# Side-chain swaps in a minibinder against a Chloroflexota protein

The target is an amidohydrolase-related domain-containing protein from Chloroflexota.

Target sequence: MVIDFHTHIFPPQIKKNRRKYIDSDPCFAILYSEKDAKLATADELIDSMDKAGIGISVIANYGWTTHELCVETNDYILESIARYPDRLVGFCAVQPNSCEAAITEIERCARGGIKGVGELRPDMQLFDFSDGEIMEPLIETVRKHKLILLTHASEPVGHGYPGKGSITPDVLYPFITSFPDLTIVCAHWGGGLPFYALMPEVKEAMRNVFFDTAASPFLYTPQVYSQVIQLVGADRILFGTDYPLLAQSRLLEEINSADLPEEARELILSGNARRLLGIET

Starting binder: SLKERVKALIKELMRIADKSKNPKLKRAIIQVLKAYLEIVNKTDDEKLIEYFLKLLERLYKRYIKKKSFFS

Computed backbone of the complex, before any changes:
């Protein structure tokens, strides 16, 4: 069973009224102002999964600026996992600057069956991982409910594009070391963070860190799979597509055509996600 | 006005970011601040503008304390 660890869905009211949300949320405006930018509902994601042969998808939420938009879209995540309990696993959005409201929202979503918090966008939501006053209580709640934290990540080099952001390895590493018992997924190959695993202290600090493959064809050649496996191990890599940005079948074809050991491919496509999400074999 | 106050803060943060010696951080921060400014220019929702002001004031205070937008 293939598990896609990084997808996005949006409620129909956002899909139908895109301009309203573009005009009220900076992150959404940066990423979705182009007419051709795709938004998908839960039902459209299920159709994509059936066509691509994907058994389970993690539905990450989004870097919404306001607490109210986090709650509105978390309601849709909660509805979607209740409707498709064997196909969808939910992550909730929060605005950490909302302090107690963010904590209350994580607890509400955890009671509703979410398994993580993400995709966090510190740069766009204007919060700082090093801000202990807001981050320490929030992370304690994440740990209490055994949730996975999913954060956006990007490379400090290479070409610019809308929404690349500034959550680079030098931002991620201090956060990781501050919370060594937290399960953290750094999206998009961690913005290159795995390449520092040649430094022994960095590799040790990342013992609870995972990297997803979301958007990989736009970022790296396919050699990234074998190179990162050698550096951090196949047990640290999660297959994720960033659907609907990329078709789920496109990423599947890329990893299946890569010359990888069968055991490594099984871990990346399924075994690692099953272990993290508590899904029985 | 609240709107003019938020615009002034955004423009000050953009001026600070424009002087950064880190070109990738500069570009990323300015893109985000431009998105906030565009929304503030268009909206009549005073609660939204007040929400943005609180976020931007917290960002400015961290810059003054750390001499950095993000650590």
């Amino acid at each position: 069973m293939v598990i896609d660890f990084h997808t996005h869905i949006f409620p129909p009211q956002i899909k139908k009224n895109r301009r309203k949300y573009i005009d009220s949320d900076p992150c959404f405006a940066i990423l979705y102002s182009e007419k051709d930018a795709k938004l998908a509902t839960a039902d459209e994601l299920i159709d994509s999964m059936d066509k691509a042969g994907i058994g389970i998808s993690v539905i990450a939420n989004y870097g919404w600026t306001t607490h109210e938009l986090c709650v509105e879209t978390n309601d849709y995540i909660l509805e979607s996992i209740a409707r498709y309990p064997d196909r969808l696993v939910g992550f909730c959005a929060v605005q950490p600057n909302s302090c107690e409201a963010a904590i209350t929202e994580i607890e509400r979503c955890a009671r509703g069956g979410i398994k993580g918090v993400g995709e966090l966008r510190p740069d766009m939501q204007l919060f700082d991982f090093s801000d202990g006053e807001i981050m320490e209580p929030l992370i304690e709640t994440v740990r209490k409910h055994k949730l996975i934290l999913l954060t956006h990540a990007s490379e400090p080099v290479g070409h610019g594009y809308p929404g690349k952001g500034s959550i680079t390895p030098d931002v991620l590493y201090p956060f990781i070391t501050s919370f060594p018992d937290l399960t953290i997924v750094c999206a998009h190959w961690g913005g290159g963070l795995p390449f520092y695993a040649l430094m022994p202290e960095v590799k040790e600090a990342m013992r609870n860190v995972f990297f997803d493959t979301a958007a990989s064809p736009f970022l790296y050649t396919p050699q990234v799979y074998s190179q990162v496996i050698q550096l951090v191990g196949a047990d640290r890599i999660l297959f994720g597509t960033d659907y609907p940005l990329l078709a789920q079948s496109r990423l599947l074809e890329e990893i299946n055509s890569a010359d990888l050991p069968e055991e490594a491919r099984e871990l990346i496509l399924s075994g690692n996600a099953r272990r993290l999400l508590g899904i029985e074999t | 006005s609240l709107k003019e106050r938020v615009k002034a803060l955004i423009k000050e943060l953009m001026r600070i970011a424009d002087k950064s010696k880190n070109p990738k951080l500069k570009r990323a921060i300015i893109q985000v601040l431009k998105a906030y400014l565009e929304i503030v220019n268009k909206t009549d929702d005073e609660k939204l503008i007040e929400y943005f002001l609180k976020l931007l004031e917290r960002l400015y205070k961290r810059y003054i304390k750390k001499k950095s937008f993000f650590s």

Every structure and binding outcome here is computed, and none was measured.

## Variant 1: E12K/K24R/L59V/K66R

How do these swaps affect the starting binder?

Result: Predicted affinity rises, and this variant becomes the reference, the design that swaps are made on and compared with. Binder Lys66 only hydrogen-bonds to target Ser130, whereas Arg66 adds salt bridges to target Asp128 and Asp131. Arginine's broad charged tip plausibly suits this acidic patch. Binder Arg24 gains a hydrogen bond to the backbone of target Pro156, and binder Val59 settles against target Leu126. Binder position 12 makes no lasting contact either way. No single swap can take the credit.

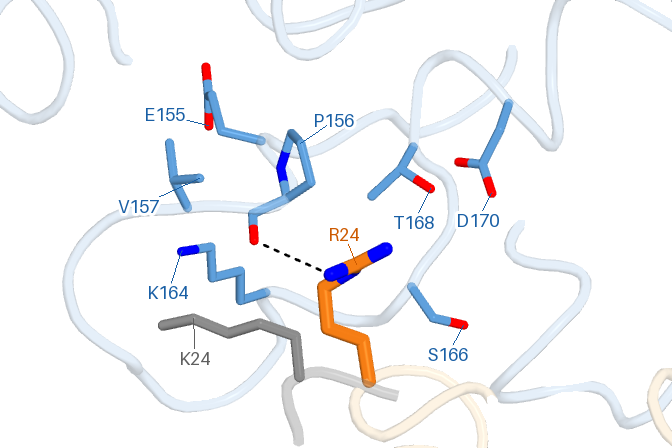
K24R near target Pro156 and Thr168, with the old side chain gray, the new one orange and target residues blue. Only one of the repeated predictions is pictured each time, with dashes for its possible hydrogen bonds; the text counts only contacts that most of the models share.

## Variant 2: R24Y/I39L/L48N/F70V

What happens when the binder's new Arg24 becomes tyrosine, alongside I39L/L48N/F70V?

Result: The variant scores far below the reference and is dropped. Binder Tyr24 still holds target Pro156 but loses target Thr168, and binder Arg62 loses its salt bridge to target Glu133. Binder Asn48 trades packing against target Ser24 for a backbone hydrogen bond, while binder Leu39 keeps isoleucine's partners. These modest changes do not fully explain so large a fall.

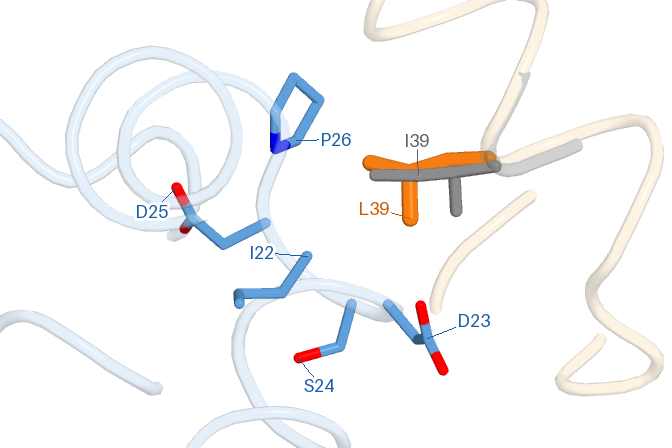
I39L beside the target stretch from Ile22 to Pro26.

## Variant 3: A28V/Y51Q

What comes of enlarging binder Ala28 to valine and replacing its Tyr51 with glutamine?

Result: The pair is predicted to be advantageous and becomes the reference. Binder Val28 meets target Asp123 and Gly165 as alanine does, perhaps filling the space better. Binder Gln51 gives up tyrosine's contacts with target Thr66 and His67 to lie against target Glu68. Nearby, binder Phe52 gains target Thr66, and binder Leu55 gains target Thr65 and Asn97, so part of the benefit may be indirect.

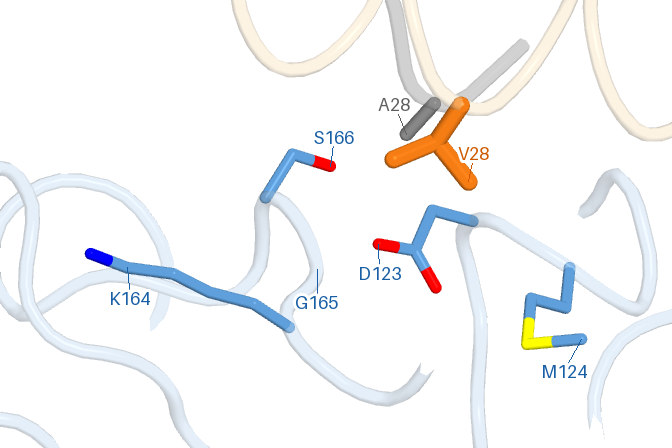
A28V with target Asp123, Met124 and Gly165.

## Variant 4: V28P/A35L/I39L/F52R

How does the binder respond to proline at 28, leucines at 35 and 39, and arginine at 52?

Result: Predicted affinity falls, so the reference stands. Binder Pro28 leaves target Asp123 and Gly165 for Ser166, and proline may strain its helix. Binder Leu39 keeps only Pro26 of the target's Asp23 to Pro26 stretch. Binder Arg52 bonds to the backbone of target Ser24 but loses target Thr66, putting a charge where an aromatic ring probably fits better.

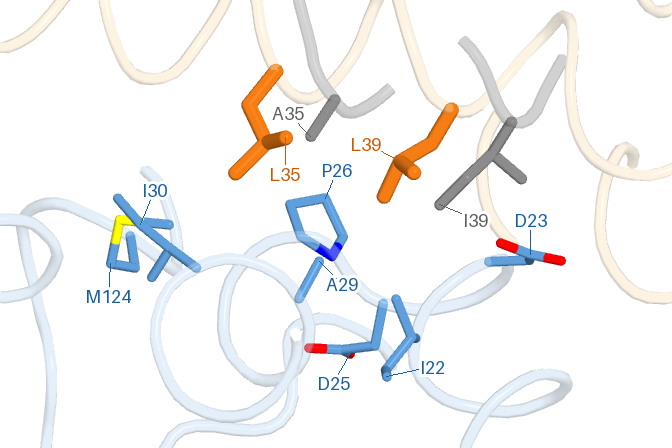
I39L and A35L near target Asp23, Pro26 and Ile30.

## Variant 5: V59Y/F69H

What do tyrosine at binder position 59 and histidine at 69 do?

Result: They are predicted to be damaging and are not kept. Binder Phe69 rests on target Leu126, Phe127 and Asp128, but the more polar histidine finds no stable partner. Binder Tyr59 still touches target Leu126, while binder Ile29 loses it. Poorer coverage of this hydrophobic spot is a likely cause.

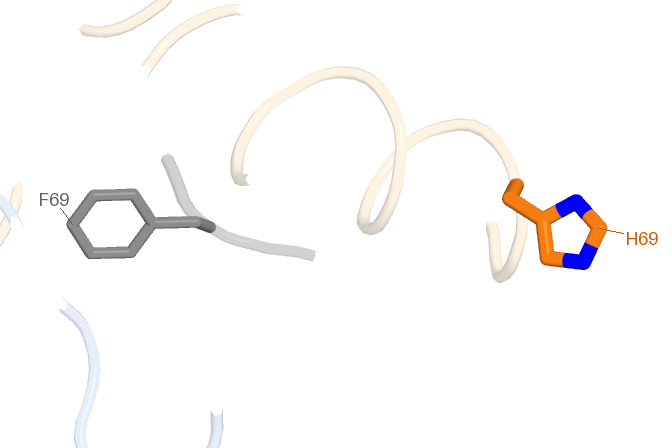
F69H, with the old binder laid onto the new pose and no target residue near enough to draw.

## Variant 6: Y36F/R58N

Does it matter if binder Tyr36 loses its hydroxyl and binder Arg58 becomes asparagine?

Result: Predicted affinity is about level, and the reference is retained. Binder Phe36 stays on target Pro26 and Thr65, though not Leu126. Binder Asn58 bonds to the backbone of target Asn97 just as arginine does. Neither the hydroxyl nor the charge appears essential.

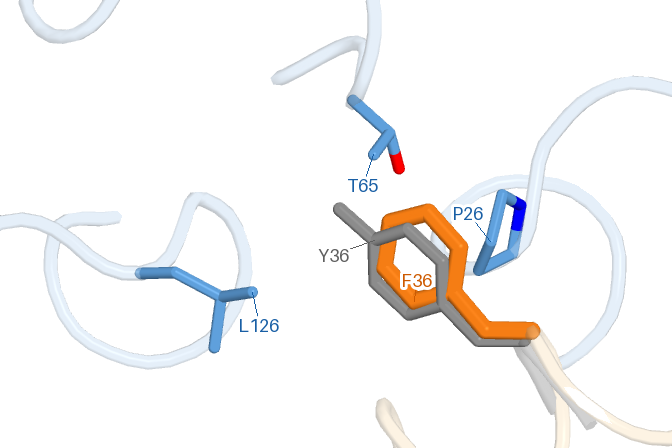
Y36F with target Pro26, Thr65 and Leu126.

## Variant 7: Q31M/Q51E/L55V/R58N

How does R58N fare when joined by Q31M/Q51E/L55V?

Result: The set is predicted to be tolerated, without displacing the reference. Binder Met31 keeps glutamine's contact with target Ile30. Binder Glu51 gains target Thr66 but sits near the like charge of target Glu68. The shorter binder Val55 retains only target Gln95, while binder Asn58 adds a hydrogen bond to target Asn97. Small gains and losses may cancel.

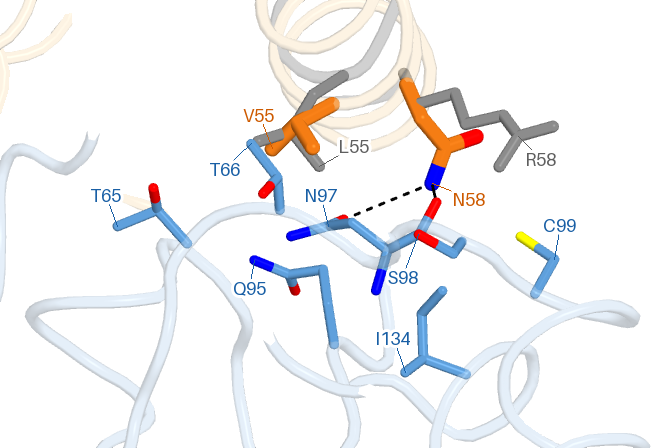
L55V and R58N near target Thr65, Gln95 and Asn97.

## Variant 8: L25T/L48I/V59A/F69Y

What follows from smaller side chains at binder positions 25 and 59, together with L48I/F69Y?

Result: This variant scores below the reference and is set aside. Binder Thr25 and Ala59 hardly reach target Ser166 and Leu126, respectively. Binder Tyr69 exchanges phenylalanine's packing for a hydrogen bond to the backbone of target Leu126, and binder Arg66 loses its salt bridge to target Asp128. The new bond apparently cannot offset these losses.

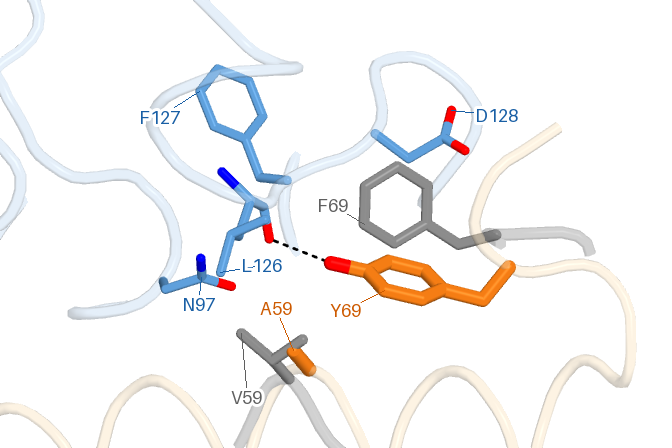
F69Y and V59A beside target Leu126, Phe127 and Asp128.

## Variant 9: Q31V/R62N/R66N/F69W

What if binder Arg62 and Arg66 both become asparagine, along with Q31V/F69W?

Result: Predicted affinity falls, and the swaps are discarded. Between them, the arginines form salt bridges with target Asp128, Asp131 and Glu133, which short, neutral asparagines cannot do. Binder Val31 still meets target Ile30, and binder Trp69 still covers target Leu126 and Asp128, so lost charge pairing is the likeliest explanation.

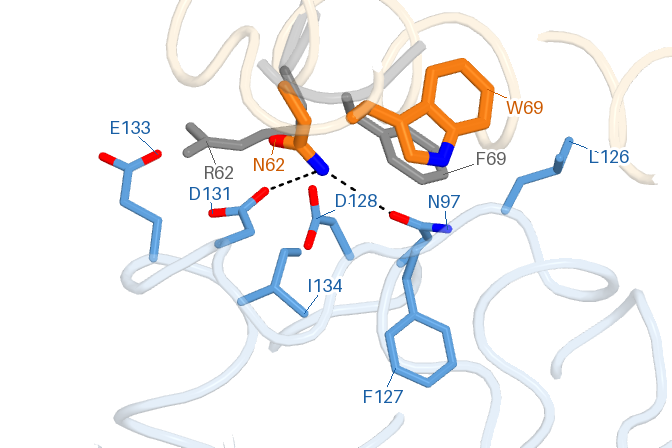
F69W and R62N with target Asn97, Leu126, Asp128, Asp131 and Glu133.

## Variant 10: A35I/L55I

How does isoleucine do at binder positions 35 and 55?

Result: The variant scores about even with the reference, which stays. Binder Ile35 keeps target Pro26 and Ile30 and adds target Ala29. Binder Ile55 holds target Thr65 and trades target Gln95 and Asn97 for Thr66. Both sites seem to accept some hydrophobic reshaping.

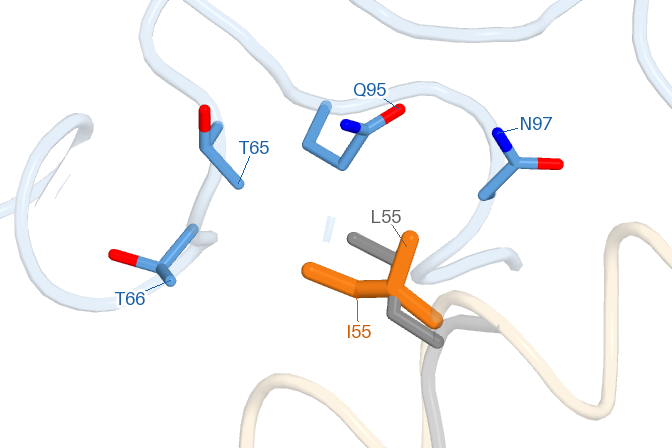
L55I among target Thr65, Thr66, Gln95 and Asn97.

## Variant 11: L25R/R66K

What is the effect of arginine at binder position 25, with 66 returned to lysine?

Result: Predicted affinity falls sharply, leaving the reference in place. The binder shifts on the target. Its Leu25 lies against target Ser166, but Arg25 instead reaches target Asn97 and Asp131. Binder Lys66 has no lasting contact despite its charge, and binder Arg24 loses target Pro156. The new arginine may compete for the acidic patch and draw the binder out of position.

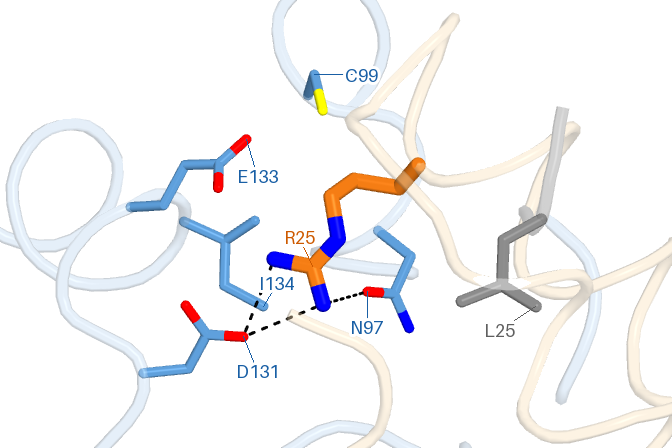
L25R near target Asn97, Cys99 and Asp131, with the old binder laid onto the new pose.

## Variant 12: I39Y/L48H/R62F/R66Q

How do rings at binder positions 39, 48 and 62 fare, with glutamine at 66?

Result: The combination is predicted to be severely damaging and is dropped. Binder Phe62 touches target Asp128 and Asp131 but cannot pair with their charges, and binder Gln66 and His48 disengage. Binder Tyr39 keeps most of isoleucine's contacts. A new salt bridge from binder Arg58 to target Asp131 seems too little to compensate.

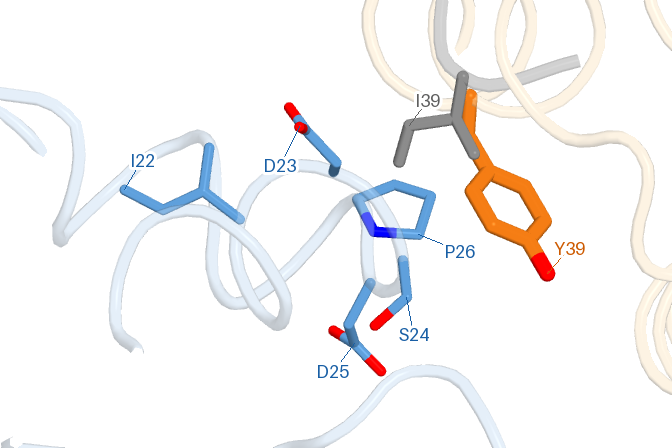
I39Y against target Asp23, Ser24, Asp25 and Pro26.

## Variant 13: R24S/A35Q/L48F/R66A

What if binder positions 24 and 66 shrink while 35 and 48 grow?

Result: The variant scores far below the reference and is not carried forward. Binder Ser24 loses target Pro156 and Thr168, and binder Ala66 cannot reach the target's acidic patch. Binder Gln35 and Phe48 keep their predecessors' partners, which points to the missing arginines as the probable cause.

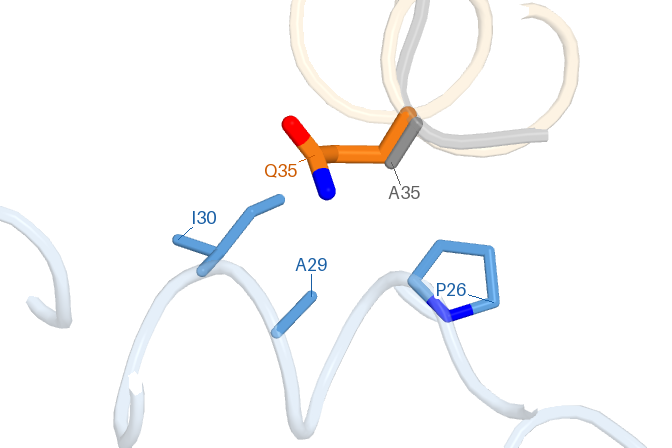
A35Q beside target Pro26, Ala29 and Ile30.

## Variant 14: R27Q/A35I/F52Q/R66Y

How does tyrosine at binder position 66 perform alongside R27Q/A35I/F52Q?

Result: Predicted affinity falls, and the reference holds. Binder Tyr66 hydrogen-bonds to target Glu133 in place of arginine's salt bridges, while binder Gln52 loses the ring's packing against target Pro26 and Thr66. These losses probably matter most, since binder Arg27 only grazes the target and A35I is tolerated in variant 10.

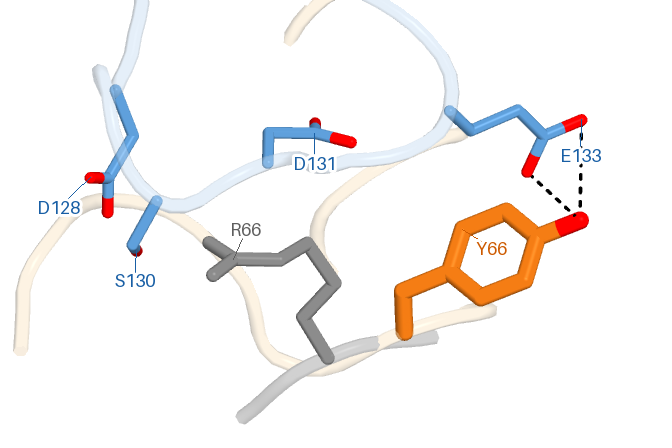
R66Y with target Asp128, Ser130, Asp131 and Glu133.

## The final design: E12K/K24R/A28V/Y51Q/L59V/K66R

Variant 3, which includes the swaps of variant 1, is the best design overall. It scores above the start, and its interface is predicted with confidence.

Final binder: SLKERVKALIKKLMRIADKSKNPRLKRVIIQVLKAYLEIVNKTDDEKLIEQFLKLLERVYKRYIKRKSFFS

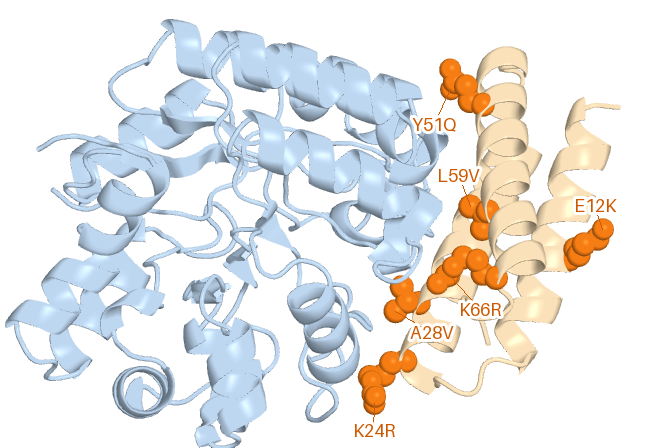
The final complex, with the target pale blue, the binder pale orange and side chains that differ from the start as orange spheres.

## What this target wants from a binder

The predictions favor arginines at binder positions 62 and 66, facing target Asp128, Asp131 and Glu133, and another at 24, against target Pro156. Every variant that replaces binder Arg66 scores lower, although no swap is tested alone.

They also favor fitted hydrophobic side chains: binder Val59 and Phe69 on target Leu126, binder Ile39, Leu48 and Phe52 around target Ser24 and Pro26, and binder Leu25 and Val28 by target Gly165 and Ser166. Binder positions 31, 35, 36, 51, 55 and 58 appear more forgiving.

The predictions argue against combinations that neutralize those three arginines, put polar or charged groups at the hydrophobic sites, or place proline within a contacting helix.